# Editing a minibinder against a Mycena lectin domain

The target is a ricin B lectin domain-containing protein from Mycena.

Target sequence: MVAPICFVQALVFITNYQGHVLHVANDINPTVRPIVAMPRATPTIANQLWDFIPINFPDNTQFIVESSQQTEPPGIFLGVQTPASPHFVQASGQRSSLDFNLVQCINSTAGAIIEPTSGLALTAWPIDPAGTATPVTYETYTGVQNQIWDFVKA

Starting binder sequence: GNETISKLIENLGNFVRQAGMSPENAYMYQKMVETLMYFLDEADKDQLEELMKVLEELEEIAEDDPELKKKIEKLMEKVKERL

Backbone model:
């Protein structure tokens, strides 16, 4: 029947089931700008905040997902890492192309984030006890909890 | 032109006509205008013509937001140069 609709806004954390958030790691690798999962910083940093810019209002299932960092134009956008990693389809901050993301909501504040061409879903890896950044990859969508992200207003 | 740019132009028009202006929407309009500004080269002439119409509608509801209005006017000038 009717699919759930999220009311995803600007300035949100994209939070995994373990409480870590999507983070643009441009300080670690400014060329690739990998997107990883990290504990929330205190105080809040822009590398961990995202703006969801709708492109199919009022249906609101398709978004450009942009990092809230103030950078030189054109900004930093959630997408598939280029150049490709040899082993995984990793997430990175894109600056040279403007692609959109499918957001398939399970309620008003949570959903899957899906690459529209491949159908692969953004997937959180288990947190390493060492407490470092953990990978985020695009995997076959199965709807398990590590593919469902909470959109938490900052 | 680029599919995402086409969708963004149509989205902006739908947003202006159906959602209107509010403090919350002003931020989103700013983001949409900025995105269009930086990727405008991907738009074809038909898309630029549609964008101009949408920007005129947005400018009307943005009269009380001088920062947004400046961004709209800058984008409109860039669109006119390409038309």
């Amino acid at each position: 029947m009717v699919a759930p609709i999220c009311f995803v806004q600007a300035l949100v954390f994209i939070t995994n089931y373990q409480g870590h958030v999507l983070h643009v790691a441009n300080d670690i690798n400014p060329t690739v700008r990998p997107i990883v999962a990290m504990p929330r910083a205190t105080p809040t940093i822009a590398n961990q905040l995202w703006d969801f810019i709708p492109i199919n209002f009022p249906d609101n299932t398709q978004f450009i997902v942009e990092s809230s960092q103030q950078t030189e134009p054109p900004g930093i956008f959630l997408g598939v890492q280029t150049p490709a990693s040899p082993h995984f389809v990793q997430a990175s901050g894109q600056r040279s192309s403007l692609d959109f993301n499918l957001v398939q909501c399970i309620n008003s504040t949570a959903g899957a984030i899906i690459e529209p061409t491949s159908g692969l879903a953004l997937t959180a890896w288990p947190i390493d006890p060492a407490g470092t950044a953990t990978p985020v990859t695009y995997e076959t969508y199965t709807g398990v909890q590590n593919q469902i992200w909470d959109f938490v207003k900052a | 032109g680029n599919e995402t740019i086409s969708k963004l132009i149509e989205n902006l028009g739908n947003f202006v006509r159906q959602a209107g202006m509010s403090p919350e929407n002003a931020y989103m309009y700013q983001k949409m205008v900025e995105t269009l500004m930086y990727f405008l080269d991907e738009a074809d002439k038909d898309q630029l013509e549609e964008l101009m119409k949408v920007l005129e509608e947005l400018e009307e509801i943005a009269e009380d937001d001088p920062e947004l209005k400046k961004k709209i006017e800058k984008l409109m000038e860039k669109v006119k140069e390409r038309l």

All structures and effects on binding described here are computed, not measured by experiment.

## The helical scaffold and its binding face

Our model estimates that K70G leaves binding about the same as in the starting design, which remains the baseline. Position 70 lies in the binder's fourth helix, and neither lysine nor glycine makes steady contact with the target there.

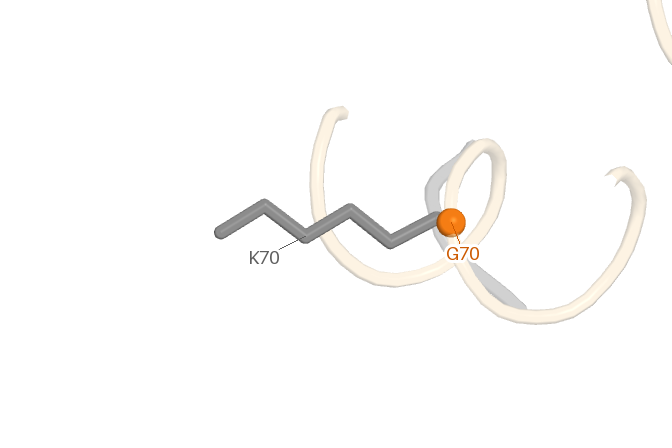
K70G has no target residue close enough to draw; close-ups show old side chains in gray, new ones in orange and target residues in blue. Each close-up shows one of several predicted models, with close polar atoms joined by dashes; the text counts only contacts that most of the models share.

For binding to the target, E3M+Y38F is predicted to be highly detrimental. In the baseline, E3 in helix 1 has no lasting contact, while Y38 in helix 2 rests against the target's P73 and P74. Phenylalanine keeps the ring but drops the hydroxyl. The model cannot place this design reliably, and the two edits' effects cannot be separated.

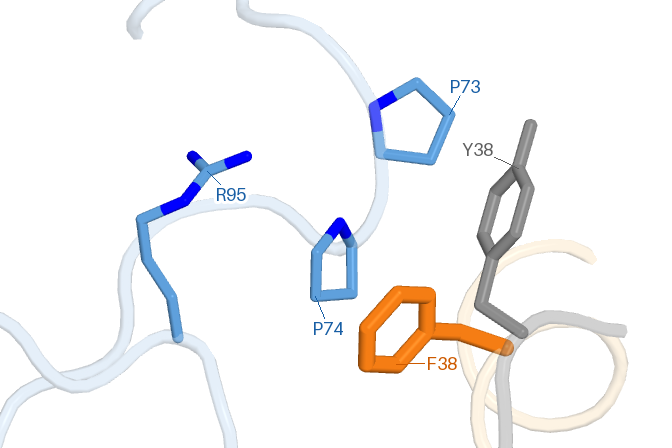
Y38F, superimposed beside target residues P73, P74 and R95.

For Y27R, the model expects binding to fall. Y27 in helix 2 lies against the target's A10 and D51 and hydrogen-bonds to D51. Arginine forms a salt bridge with D51 and touches the target's L11 instead of A10. The charge pair apparently does not make up for the ring's fit, so the baseline keeps tyrosine.

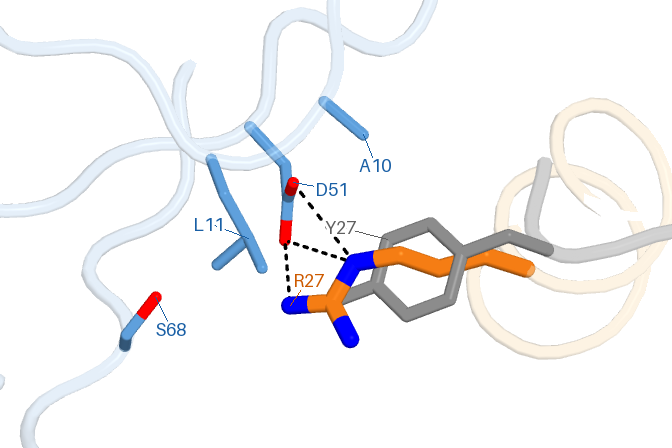
Y27R with target residues A10, L11 and D51.

With N11D+F15Y+A19F in place, the binder is predicted to bind much worse. All three positions lie in helix 1. N11 hydrogen-bonds to the target backbone at P54, N56 and F57, while F15 and A19 pack against the target's F57. Aspartate cannot donate hydrogen bonds as asparagine does, and the larger side chains could crowd F57. With no dependable pose for this design, both explanations remain guesses.

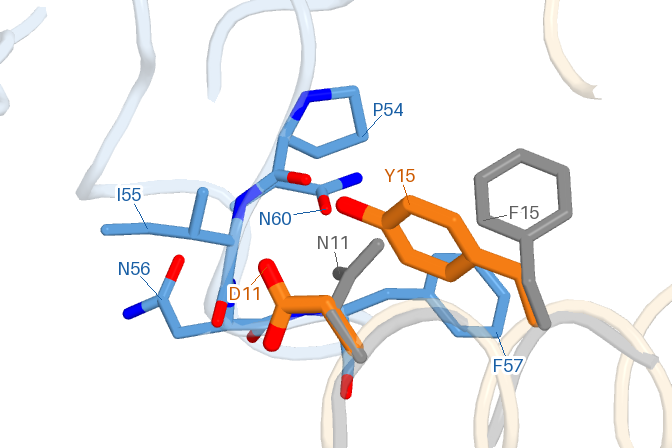
N11D and F15Y, superimposed beside target residues P54, I55, N56 and F57.

## The N terminus and helix 1

For the G1S+E50K variant, predicted binding improves, and this design becomes the baseline. G1 had no steady contact, but S1 makes a backbone-to-backbone hydrogen bond with the target's L98, and the binder's T4 gains packing against the target's F100. Position 50 in helix 3 makes no steady contact with either charge. A better-seated N terminus may explain the gain, though neither edit is tested alone.

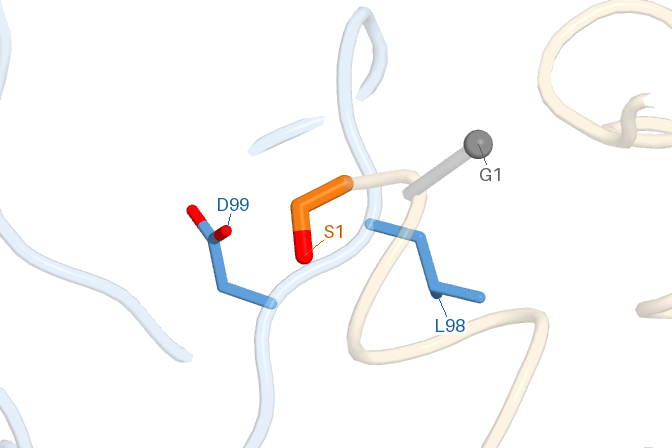
G1S near target residues L98 and D99.

In terms of predicted binding, E3M+N11K+K31L is a large step backward from the baseline. It removes both the asparagine that bonds to the target backbone and K31 in helix 2, which forms salt bridges with the target's D51 and E66. The binder adopts a different pose, with K11 against the target's F88, L31 against its P34, Q90 and S92, and M3 making a backbone hydrogen bond to its D128. Losing two polar anchors together may be what dislodges it.

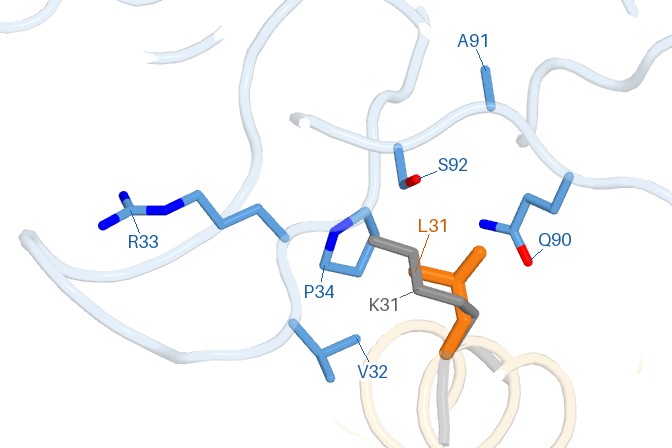
K31L with target residues P34, Q90 and S92.

Our model estimates that F15M boosts binding, so it joins the baseline. F15 touched the target's P54 and F57, whereas methionine touches only F57, and the binder's N14 also stops packing on that ring. A flexible hydrophobic chain may settle against F57 more easily than a rigid ring, but the contacts alone do not explain the gain.

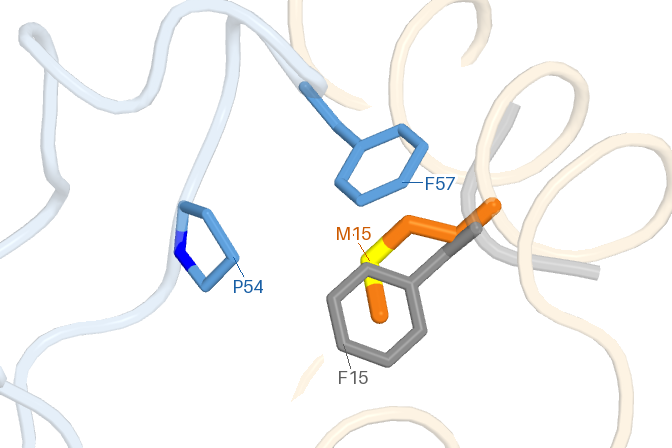
F15M with target residues P54 and F57.

For binding to the target, K7R+F39L is expected to be very harmful. K7 in helix 1 lies along the target's I55 and F100 and hydrogen-bonds to its Q62. F39 in helix 2 fills a patch formed by the target's P74, F77, S97 and L98. Arginine has a bulkier tip and leucine covers less surface, so either could spoil the fit. No trustworthy pose emerges.

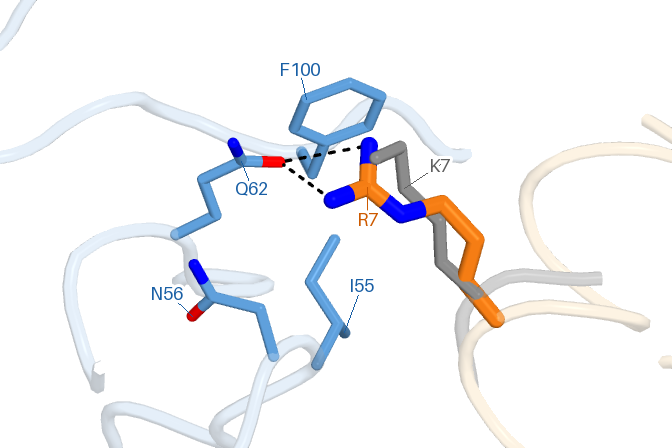
K7R with target residues I55, Q62 and F100.

For N11S, the model expects binding to hold, and the baseline keeps asparagine. Serine preserves the hydrogen bonds to the target backbone at P54, N56 and F57 and still touches I55, though it no longer packs on P54. Small contacts elsewhere are both gained and lost. A short, neutral side chain that can donate a hydrogen bond seems sufficient here.

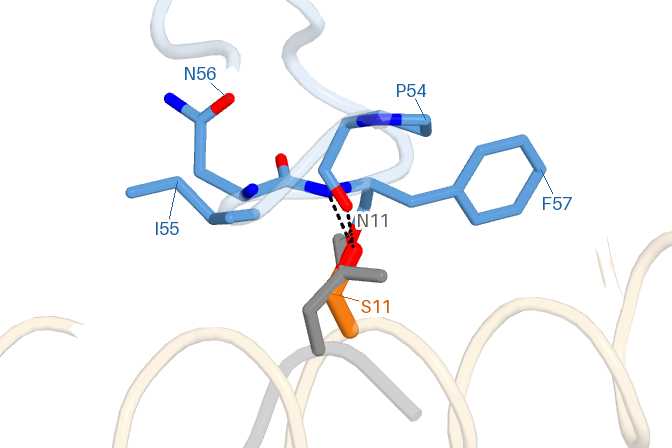
N11S with target residues P54, I55, N56 and F57.

With E3W in place, the binder plausibly binds worse, according to the model. E3 packs against the target's F100 in the current baseline, and tryptophan does too. However, the binder's T4 and K7 both lose F100, and K7 loses its hydrogen bond to the target's Q62. The large ring appears to displace its neighbors, a cost that new packing between binder I5 and target L98 does not repay.

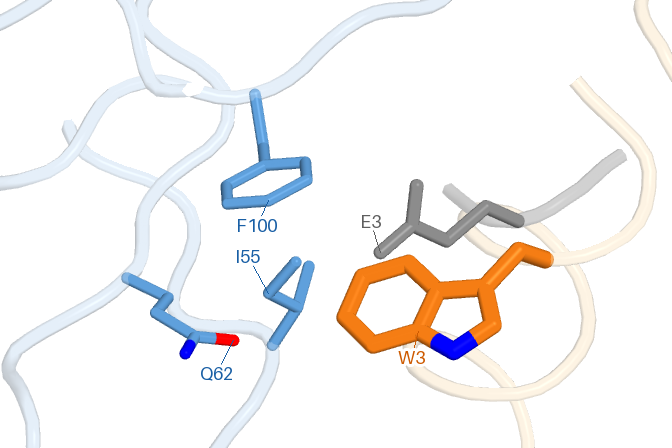
E3W with target residues I55, Q62 and F100.

## Around the target's D51 to P58

For the N11Y+F39V+E42D variant, predicted binding deteriorates sharply, and the model finds no convincing placement. Tyrosine is probably too large to reproduce N11's bonds to the target backbone, and valine too short to fill F39's patch. E42 in helix 2 had no steady contact to lose. The individual costs are unknown.

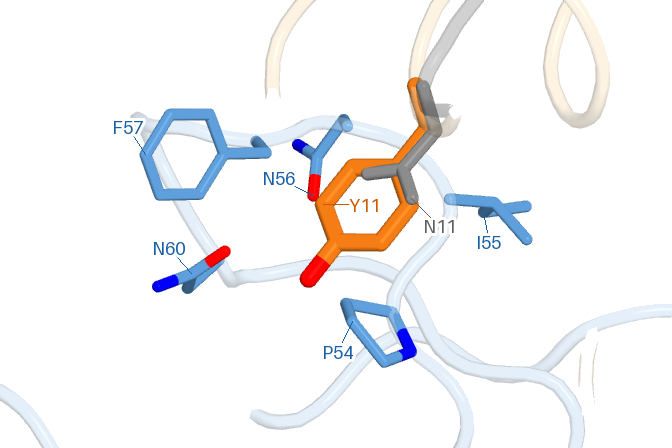
N11Y, superimposed beside target residues P54, I55, N56 and F57.

In terms of computed binding, E3N+N11L+Y38F falls far behind the baseline, and its pose is uncertain. Leucine is close to asparagine in size, but its side chain cannot hydrogen-bond to the target backbone. That is a likely liability, although the design also alters the residues that meet the target's F100, P73 and P74.

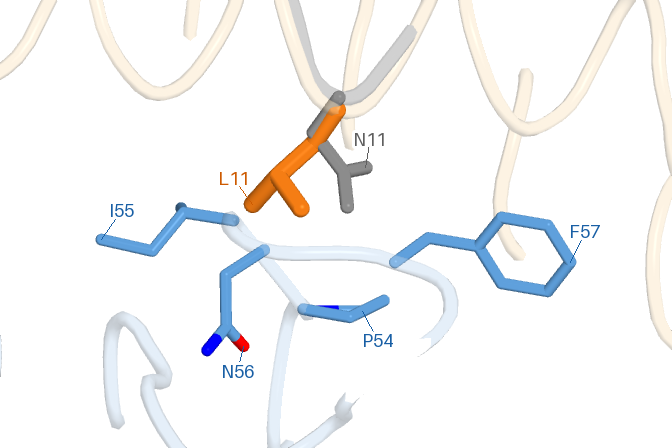
N11L, superimposed beside target residues P54, I55, N56 and F57.

Our model estimates that Q18M makes little difference to binding, so the baseline stays as it is. Q18 in helix 1 packs against the target's F57, and methionine reaches both F57 and P58. A nonpolar chain suits these two rings, but the added contact brings no clear gain.

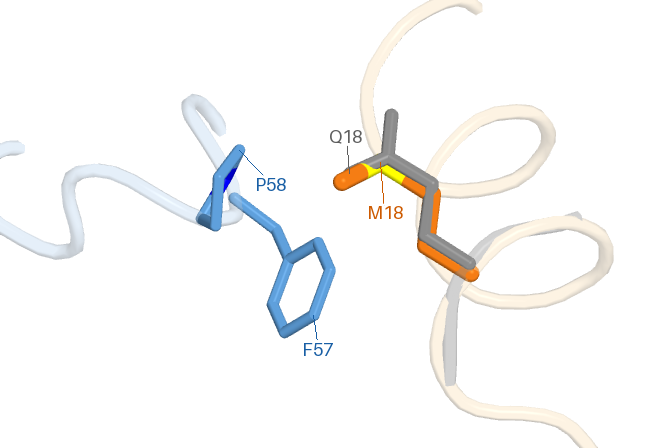
Q18M with target residues F57 and P58.

For binding to the target, L8P is predicted to be severely detrimental, leaving no reliable pose. L8 sits within helix 1, against the target's I55 and I64. Proline shortens this hydrophobic contact and lacks the backbone NH that a helix needs, so it probably distorts the helix that carries K7 and N11.

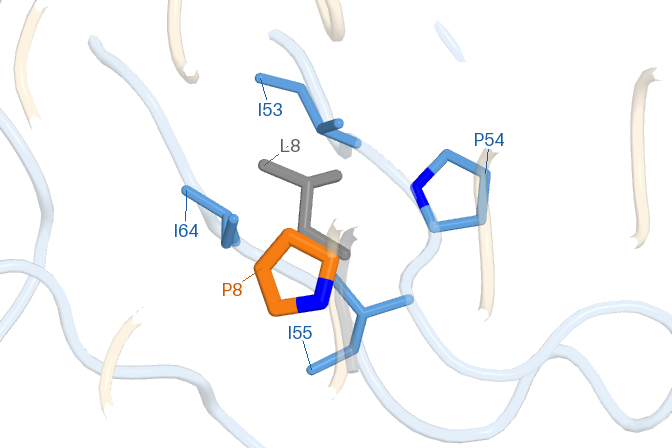
L8P, superimposed beside target residues I53, P54, I55 and I64.

For N11D+K31H, the model expects binding to fall steeply and cannot dock the binder with confidence. Aspartate puts a negative charge where N11 bonded to the target backbone. Histidine is shorter than lysine and mostly uncharged at neutral pH, making it a poor substitute in the salt bridges to the target's D51 and E66. Either edit could be responsible.

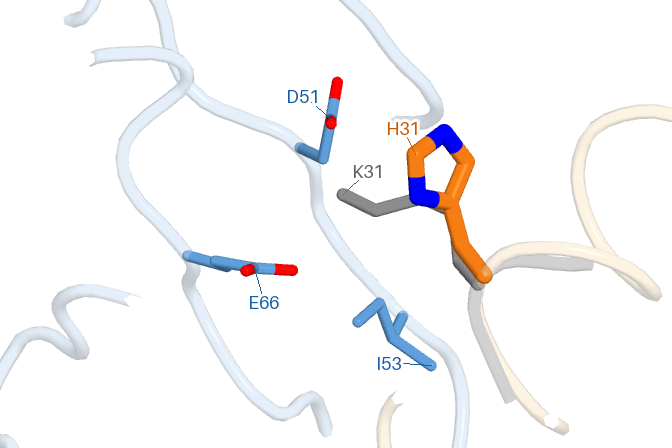
K31H, superimposed beside target residues D51, I53 and E66.

## The ends of helix 1 and nearby positions

With S1A+Q18N in place, the binder is expected to bind far worse. A1 lacks serine's backbone bond to the target's L98, and the shorter N18 no longer holds contact with the target's F57. The binder's T4 also loses its hydrogen bond to L98, and both T4 and K7 lose the target's F100. Helix 1 seems to loosen at both ends.

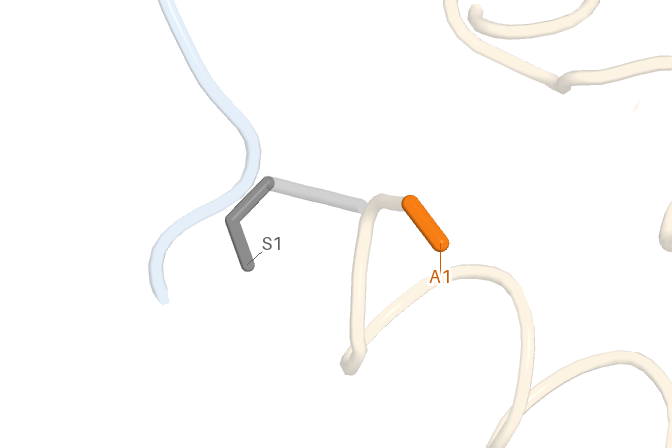
S1A, with no target residue close enough to draw.

For the I5L variant, modelled binding deteriorates greatly. I5 in helix 1 only grazes the target's L98, and leucine makes no steady contact, while the binder's K7 loses the target's F100. These small changes do not account for so large a drop. Isoleucine's branching may help position the start of the helix.

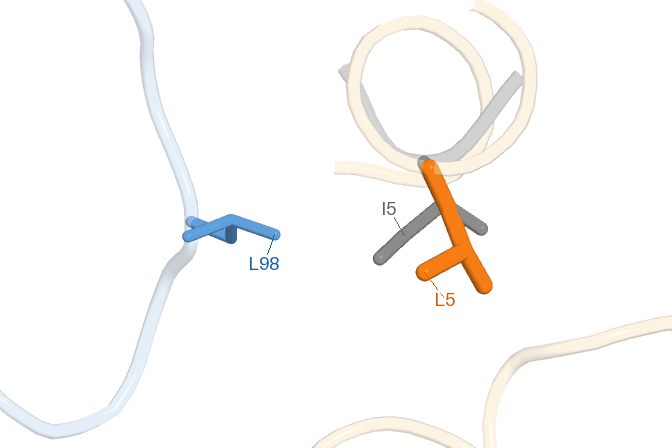
I5L beside target residue L98.

In terms of predicted binding, N11S+Q18M+M52L is an improvement over the baseline and replaces it. S11 keeps the hydrogen bonds to the target backbone, M18 spans the target's F57 and P58, and the binder's N14 regains F57. Meanwhile, binder residues K7, L8 and M28 lose the target's F100, I64 and A10, respectively. Position 52 in helix 3 has no steady contact before or after. N11S and Q18M were each about neutral alone, so the gain may come from their combination, from an indirect effect of M52L, or from both.

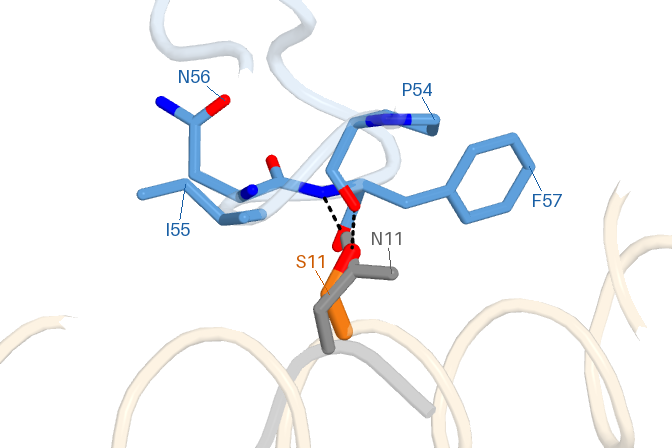
N11S with target residues P54, I55, N56 and F57.

## What the target wants

The best design carries G1S, N11S, F15M, Q18M, E50K and M52L. It has a confidently modelled interface and is predicted to bind far better than the starting design.

Final binder sequence: SNETISKLIESLGNMVRMAGMSPENAYMYQKMVETLMYFLDEADKDQLEKLLKVLEELEEIAEDDPELKKKIEKLMEKVKERL

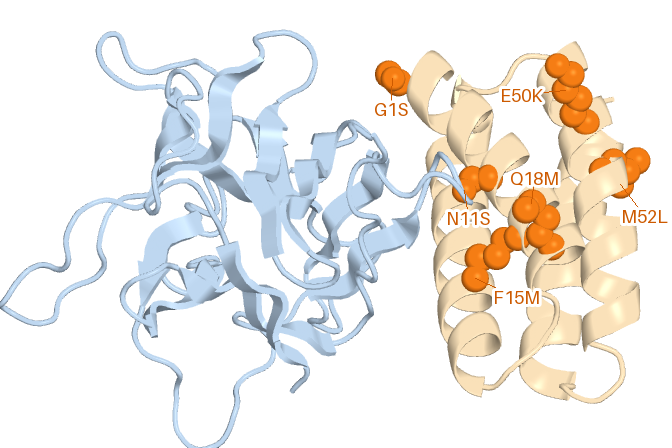
The whole final complex, with the target in pale blue, the binder in pale orange and side chains that differ from the start as orange spheres.

The predictions favor a binder that grips the target's P54 to P58 stretch with helix 1. Binder position 11 suits a small, neutral hydrogen-bond donor, either serine or asparagine. Every design with a charged or bulky hydrophobic residue there fares far worse, although each carries other edits too. Beside the target's F57, the models favor methionine over phenylalanine at binder position 15 and accept methionine or glutamine at 18.

Near the N terminus, the favored design keeps S1 and T4 bonded to the backbone of the target's L98, with I5 alongside, K7 reaching the target's Q62 and L8 against its I55. On helix 2, it keeps Y27 at the target's D51, a positive K31 between D51 and E66, and M28 and M32 against the target's I53 and P54. Its aromatic Y38 and F39 cover the patch around the target's P74. Of these helix 2 residues, only Y27 is tested alone.

The predictions argue against tryptophan at binder position 3, leucine at 5, proline at 8 and arginine at 27. They also caution against judging an edit by its own contacts, since a new salt bridge can accompany weaker predicted binding and a lost contact can accompany a gain.